Engineer: The target is the C-type lysozyme inhibitor domain-containing protein from Moraxella lincolnii.

Target sequence: MKNLTKLIIATPAVALLAACATTPPVATTVGQIESFTCENDANVNAQYATNGDWANLTITMPELGLDNQAVTLKNAVTASGMRFVNDTNPNSTYEWHTKGDIGILSIVATDGNEYSVSCQK

Starting nanobody: EVQLVESGGGLVQPGGSLRLSCAASGVTSSDYLMGWFRQAPGKGREFVATHSTRYGSVRTNYADSVKGRFTISRDNAGNSVYLQMNSLRAEDTAVYYCLFLKYVSLPVPDLYIYWGQGTQVTVSS

Co-folded model of the target and the binder:
């Protein structure tokens, strides 16, 4: 006569790491708005994500009939400075390339032509 | 490598005129922007005027504070830019810097910026 009683210790599956460490990084922090004066009576107000992933531009460019046009651009490859691109429309591409106090705004407009202005802070 | 040499600065009375020159060397194309910025003591660098031949057309731009008094031009060879400064005022006193700017898309997009060493303009009675 033998009764072997196994004590089954239910180990609690502790998913403690997910609950303890889920504070998201502050990816929503943005820099101050930087104002640029441009050629041809254009201007650009730029606000950058502090992680460098995107820029929010407000563009006035009378040559193209833009008046406080808001656009968000993604970080893009460059050899120096910072470069941002919005190409979500194949007939309208925005490019913003900055280095020091200088920026270049380039737009491929719906007419297929490229329009570009030099800007400074 | 582009090198910029400014000249033509000096001391002038209010209402006087000066002509600044900037000679660029090491330039390998004609599709670029040149211009002038200035910096007064204790202030940031301020846009004055630009001359661009980008995209096959000539464009000039001026800060509001100098419109009608200053004229930017470029020689036919494209290697020198000039700033004719008329009706000079005390507030035009600054170091004037030449700017050279070129955007390239290949092989990797880049923005080339070169500054001169500056030329002093002093407007004083």

Analyst: All structures here are models, and the effects on binding are predicted from them rather than measured.

Engineer: Numbering sequentially along each chain, the first trial is Leu99Ala, at the start of the binder's CDR3. How does it fare?

Analyst: It is expected to be a weaker binder, so the starting design remains the reference. Leu99 has no consistent contact with the target, yet with alanine the binder cannot be placed with confidence. The larger side chain may support the base of the loop, but the contacts do not explain the loss.

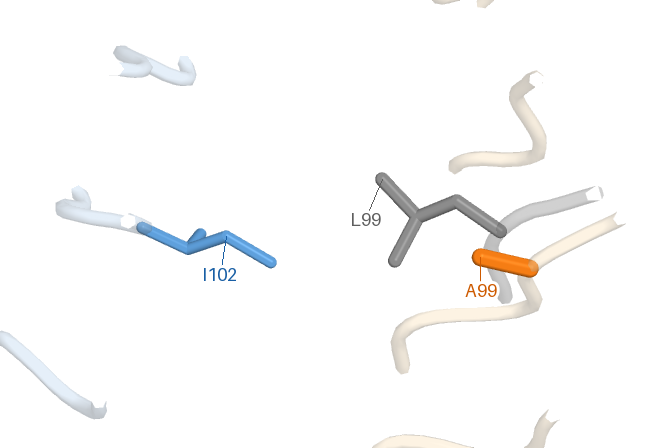
Leu99Ala is shown with target Ile102, with the old side chain in gray, the new one in orange and the target residue in blue. Dashes in these pictures mark polar contacts in a single prediction; the discussion ignores those that don't recur across predictions.

Engineer: What about Ser52Thr, in CDR2?

Analyst: Predicted binding is about the same, and the reference stays. Ser52 makes no lasting contact here, and threonine, with its extra methyl group, only grazes target Glu39. Nearby, binder Arg54 gains a salt bridge to target Glu114, while binder Tyr55 loses its hydrogen bond and packing with target Ser116. Those changes may offset each other.

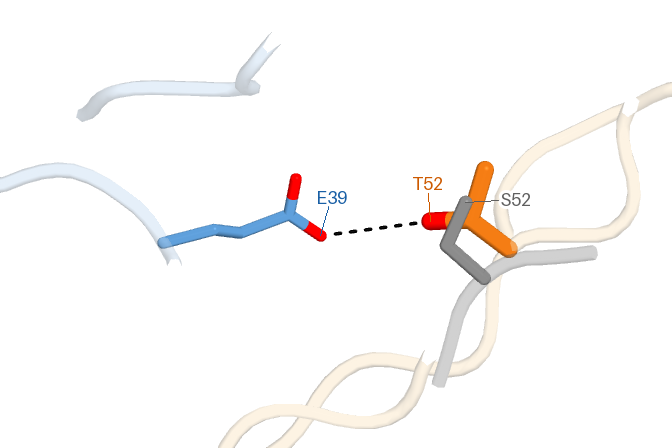
Ser52Thr is shown with target Glu39.

Engineer: How does Leu111Gln do, in CDR3?

Analyst: A far weaker binder is expected, so leucine stays. Leu111 rests against target His97 and Ile104, and its backbone hydrogen-bonds to target Lys99. With glutamine, no reliable bound arrangement emerges. A polar amide probably suits this spot poorly, since burying it costs hydrogen bonds to water, though there are no dependable new contacts to check that against.

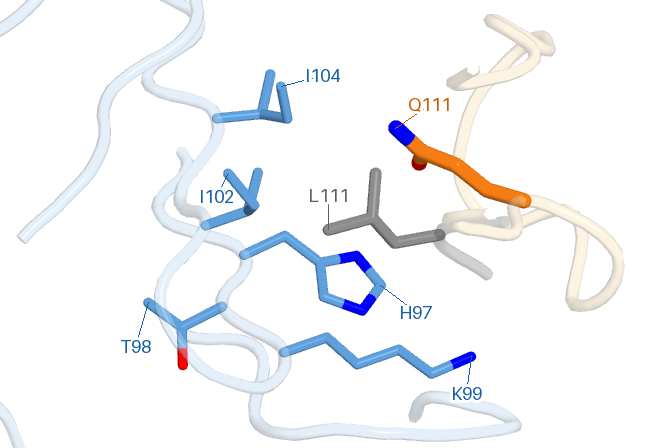
Leu111Gln is laid onto the reference's pose, with target His97, Thr98, Lys99, Ile102 and Ile104.

Engineer: And Tyr55His, in CDR2?

Analyst: This variant is expected to bind about as well as the reference, and it is not carried forward. Tyr55 packs against target Glu114 and Ser116 and hydrogen-bonds to both, whereas the smaller histidine only brushes Glu114. That suggests the tyrosine's contacts add little net benefit in this design.

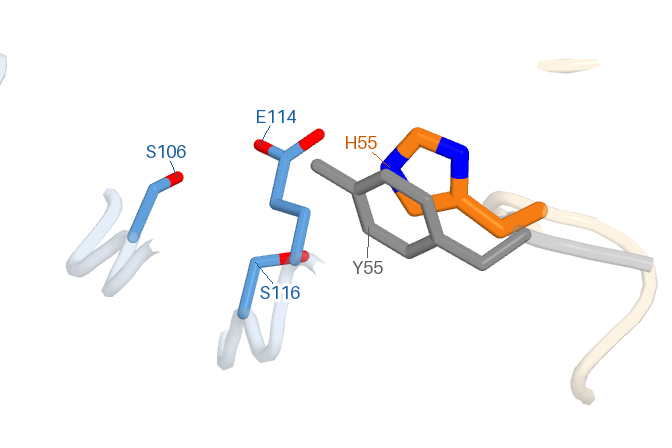
Tyr55His appears with target Ser106, Glu114 and Ser116.

Engineer: What does Thr53Val do, in the same loop?

Analyst: It is expected to give a stronger binder, which becomes the reference. Valine keeps threonine's branched shape but has a methyl in place of the hydroxyl. Neither residue makes steady contact with the target, so the effect is probably indirect, perhaps through how the loop sits. Binder Thr50 now packs against target Glu39, and binder Asn61 against target Asn40, while binder Tyr55 gives up its hydrogen bond and packing with target Ser116.

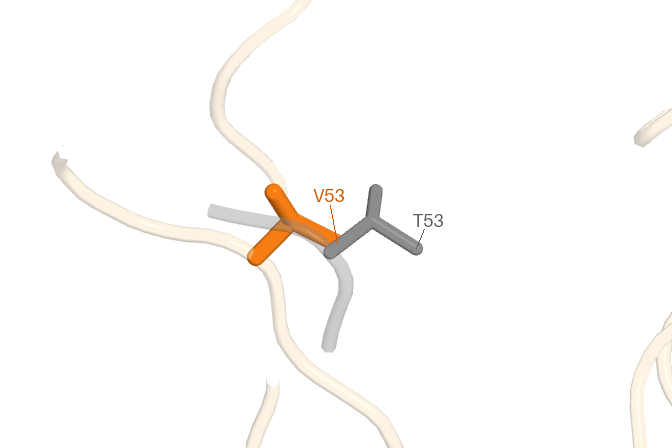
Thr53Val is shown with the earlier binder laid onto the variant's pose, and no target residue is near enough to draw.

Engineer: With Val53 in place, what comes of Thr50His, also in CDR2?

Analyst: No real change in binding is expected, so Thr50 stays. Threonine packs against target Glu39 and hydrogen-bonds to it, while histidine bonds to target Gln120 instead. Binder Ser52 takes over the bond to Glu39, binder Phe47 shifts from Glu39 to Gln120, and binder Arg54 settles against target Ser116. Meanwhile, binder Arg45 loses its packing with Gln120, and binder Asn61 its hydrogen bond to target Asn40. It looks like an even exchange.

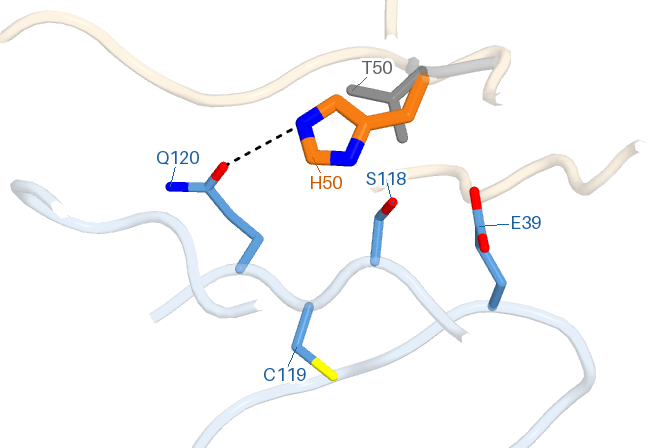
Thr50His is shown with target Glu39, Ser118, Cys119 and Gln120, with the earlier binder laid onto the variant's pose.

Engineer: Back in CDR3, what happens with Asp110Tyr?

Analyst: The variant is expected to be a weaker binder and is set aside. Asp110 lies against target Ala79 and hydrogen-bonds to target Ser80. Tyrosine packs against both but loses that bond. The backbone of binder Leu111 gains a bond to Ser80, and binder Asn61 loses its packing with target Asn40. This target loop seems to prefer a short hydrogen-bond acceptor to a large ring.

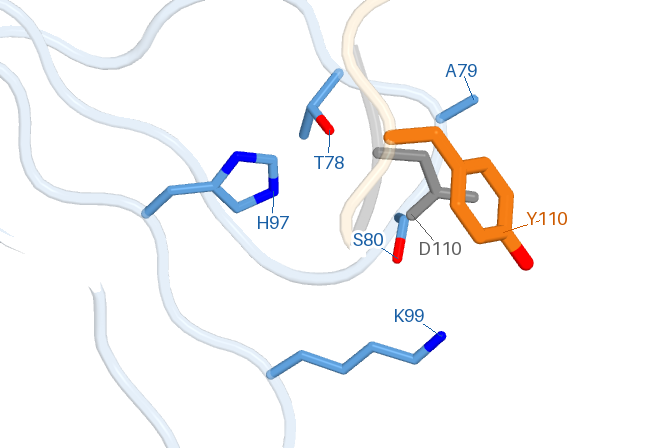
Asp110Tyr is shown with target Thr78, Ala79, Ser80, His97 and Lys99.

Engineer: How about Tyr103Phe, also in CDR3?

Analyst: A stronger binder is expected, and Phe103 joins Val53 in the reference. The edit removes only a hydroxyl, and both rings pack against target Ile104. Tyr103 hydrogen-bonds to target Glu95 in the starting design, but that bond is already absent before this edit. Removing a polar group with no partner on the target may make the ring easier to bury, although the contacts themselves show no difference.

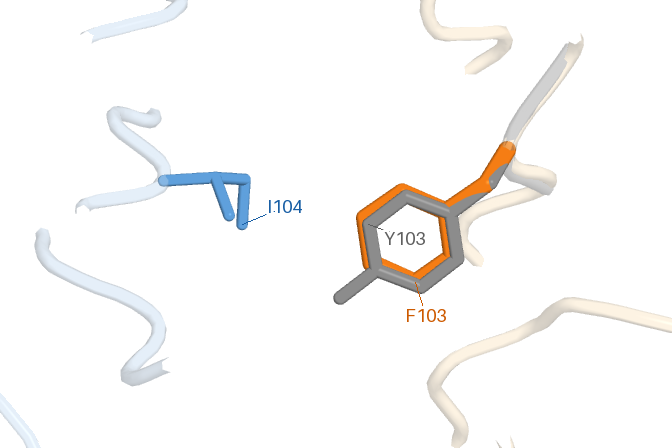
Tyr103Phe appears with target Ile104.

Engineer: Further along CDR3, what does Tyr112Val give?

Analyst: This one is expected to be a far stronger binder, so the reference now carries Val112 too. Either residue only skims target Lys99, so direct contact does not explain the gain. Elsewhere, binder Phe37 gains packing with target Ile102, and binder Phe47 moves from target Glu39 to Gln120, which binder Arg45 leaves. The hydrogen bond to Glu39 passes from binder Thr50 to Ser52. A smaller side chain may let CDR3 and the framework settle better against the target.

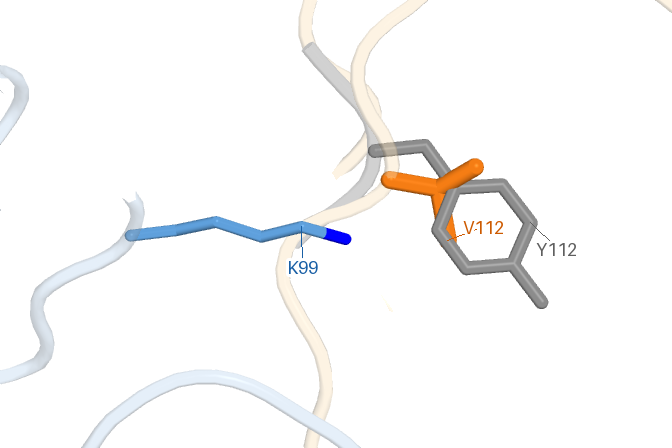
Tyr112Val is shown with target Lys99.

Engineer: On that reference, what is the result of Asp110Phe?

Analyst: It is expected to be a much weaker binder, and aspartate is retained. Asp110 hydrogen-bonds to both the backbone and the side chain of target Ser80. Phenylalanine keeps the packing with target Ala79, but its ring can make neither bond. Binder Leu111 gains a backbone bond to Ser80 while losing contact with target Thr98, and binder Leu99 reaches target Ile102. Together with the tyrosine result, this suggests that added packing does not replace aspartate's hydrogen bonding.

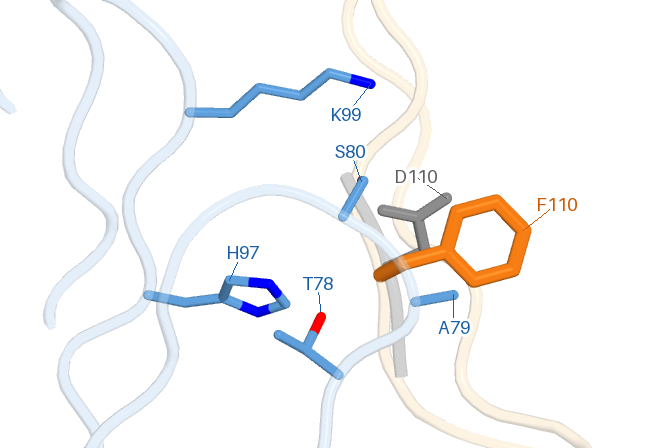
Asp110Phe appears with target Thr78, Ala79, Ser80, His97 and Lys99.

Engineer: What about Arg59Asn, in CDR2?

Analyst: Expected binding is essentially unchanged, so the reference keeps Arg59. Arginine forms a salt bridge with target Glu63, bonds to the backbone of target Ser116 and packs against target Glu39. Asparagine keeps only the packing and adds a hydrogen bond to target Asn40, while binder Asn61 loses its bond to target Gln120. The salt bridge appears replaceable, perhaps because water competes well for those charges.

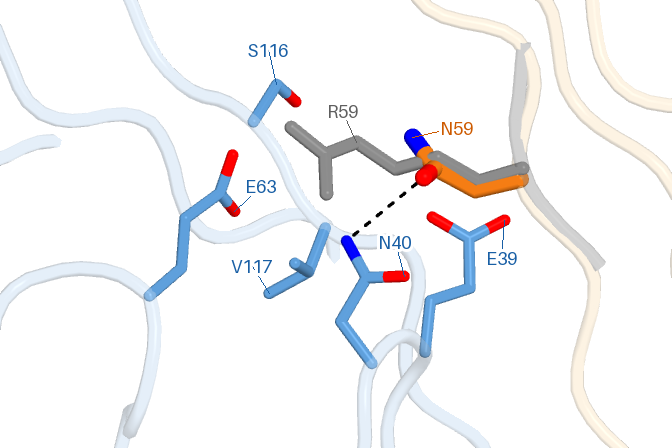
Arg59Asn is shown with target Glu39, Asn40, Glu63, Ser116 and Val117.

Engineer: How does Ser52Val compare, in the same loop?

Analyst: Valine is expected to make a weaker binder, and serine stays. In this reference Ser52 hydrogen-bonds to target Glu39. Valine has no hydroxyl and makes only glancing contact with target Glu39 and Ser118, so the lost bond is a likely cause. The threonine tolerated earlier keeps a hydroxyl, though that trial starts from a design without this bond.

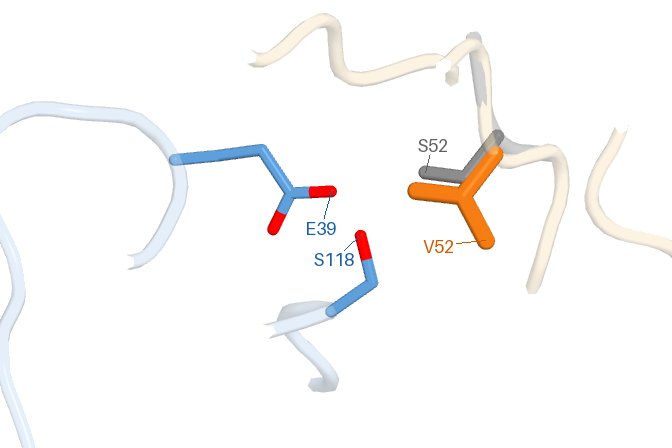
Ser52Val appears with target Glu39 and Ser118.

Engineer: And Arg54Tyr, two residues along?

Analyst: The expectation is a far weaker binder, so the edit is dropped. Arg54 hydrogen-bonds to target Ser106 and Ser116 and packs against the latter. Tyrosine keeps that packing but bonds to the target backbone at Glu114 and Ser116. Its neighbor, binder Tyr55, loses its packing along target Glu114, Tyr115 and Ser116, while binder Val108 gains contact with target Val77. The rigid ring may fit these strands less well than flexible arginine and disturb the adjoining loop.

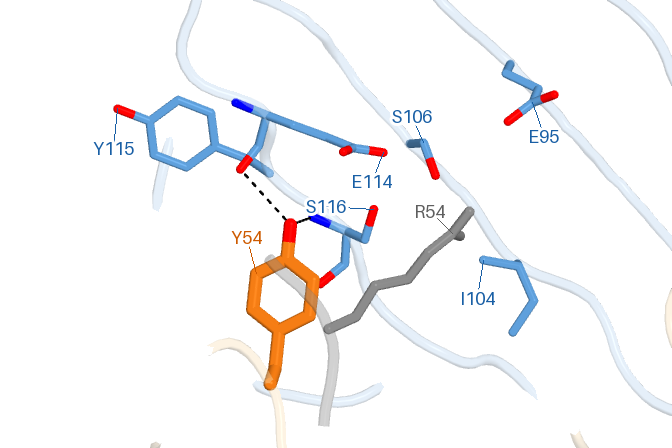
Arg54Tyr is shown with target Glu95, Ile104, Ser106, Glu114, Tyr115 and Ser116.

Engineer: What does Leu111Phe do in CDR3?

Analyst: It is expected to be a much weaker binder, and Leu111 remains. Phenylalanine keeps leucine's contacts with target His97, Thr98, Lys99 and Ile104 and adds Ile102. Binder Phe37 also gains packing with target Gln120, and binder Asp110 a salt bridge to Lys99. However, the backbone-to-backbone bond between binder Pro109 and target Ala79 disappears, as does Asp110's bond to the backbone of target Ser80. The bulkier ring may push CDR3 out of alignment with that loop, costing more than the new contacts return.

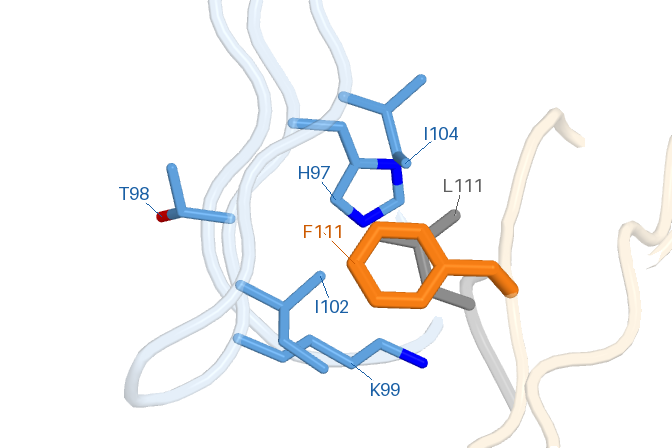
Leu111Phe appears with target His97, Thr98, Lys99, Ile102 and Ile104.

Engineer: How does Val112Trp fare, next to it?

Analyst: A far weaker binder is expected here, so valine stays. Tryptophan, like valine, hardly reaches target Lys99. Binder Phe47 returns from target Gln120 to Glu39, and the hydrogen bond to Glu39 passes back from binder Ser52 to Thr50, much as with Tyr112. Binder Arg54 also trades its bond to target Ser116 for a salt bridge with target Glu95. Both aromatic residues fare much worse than valine, which suggests that bulk here changes how the binder sits.

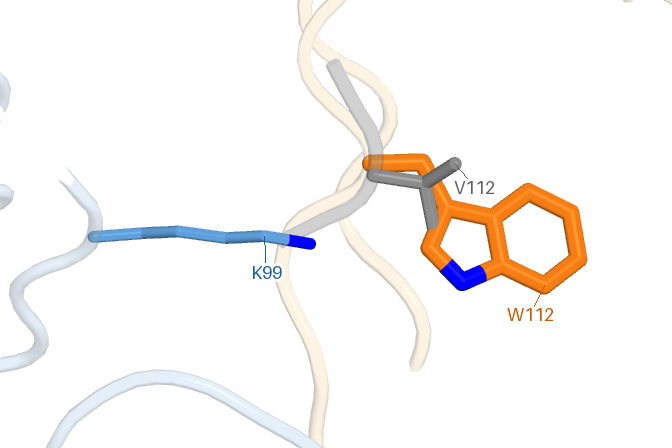
Val112Trp is shown with target Lys99.

Engineer: Which design is best overall?

Analyst: Thr53Val + Tyr103Phe + Tyr112Val. It is expected to be a far stronger binder than the starting design, and its interface is modelled with confidence.

Final sequence: EVQLVESGGGLVQPGGSLRLSCAASGVTSSDYLMGWFRQAPGKGREFVATHSVRYGSVRTNYADSVKGRFTISRDNAGNSVYLQMNSLRAEDTAVYYCLFLKFVSLPVPDLVIYWGQGTQVTVSS

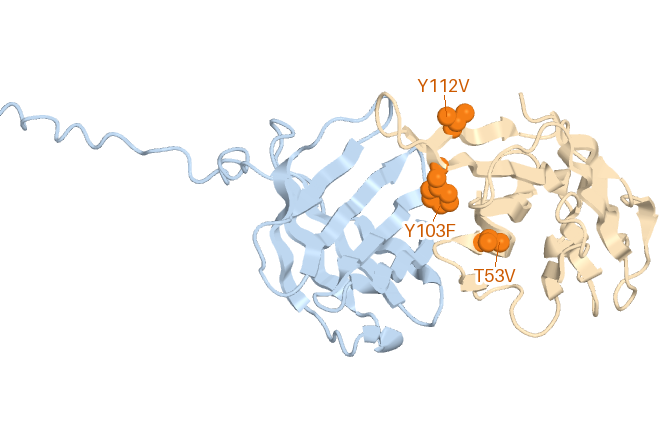
The whole final complex shows the target in pale blue and the binder in pale orange, with the side chains from Thr53Val + Tyr103Phe + Tyr112Val as orange spheres.

Engineer: What does this target want from a binder?

Analyst: The predictions favor a CDR3 that fits closely along the target loop from Thr78 to Ser80. Binder Val108 packs there, Pro109 supplies backbone hydrogen bonds, and the short, polar Asp110 bonds to Ser80. On the target strands, His97, Thr98, Lys99, Ile102 and Ile104 are covered by nonpolar binder side chains: Leu101, Phe103, Leu111, Ile113 and framework Phe37. In CDR2, the predictions favor a small hydroxyl at binder position 52 for target Glu39, and arginine at 54 for target Ser106 and Ser116. Binder positions 50, 55 and 59 each tolerate the one alternative tried.

The predicted gains come from less polar or smaller binder residues that add no direct contact of their own: valine at 53 and 112, and phenylalanine at 103. The predictions argue against aromatic rings at binder positions 54, 110, 111 and 112, and against glutamine at 111, valine at 52 and alanine at 99.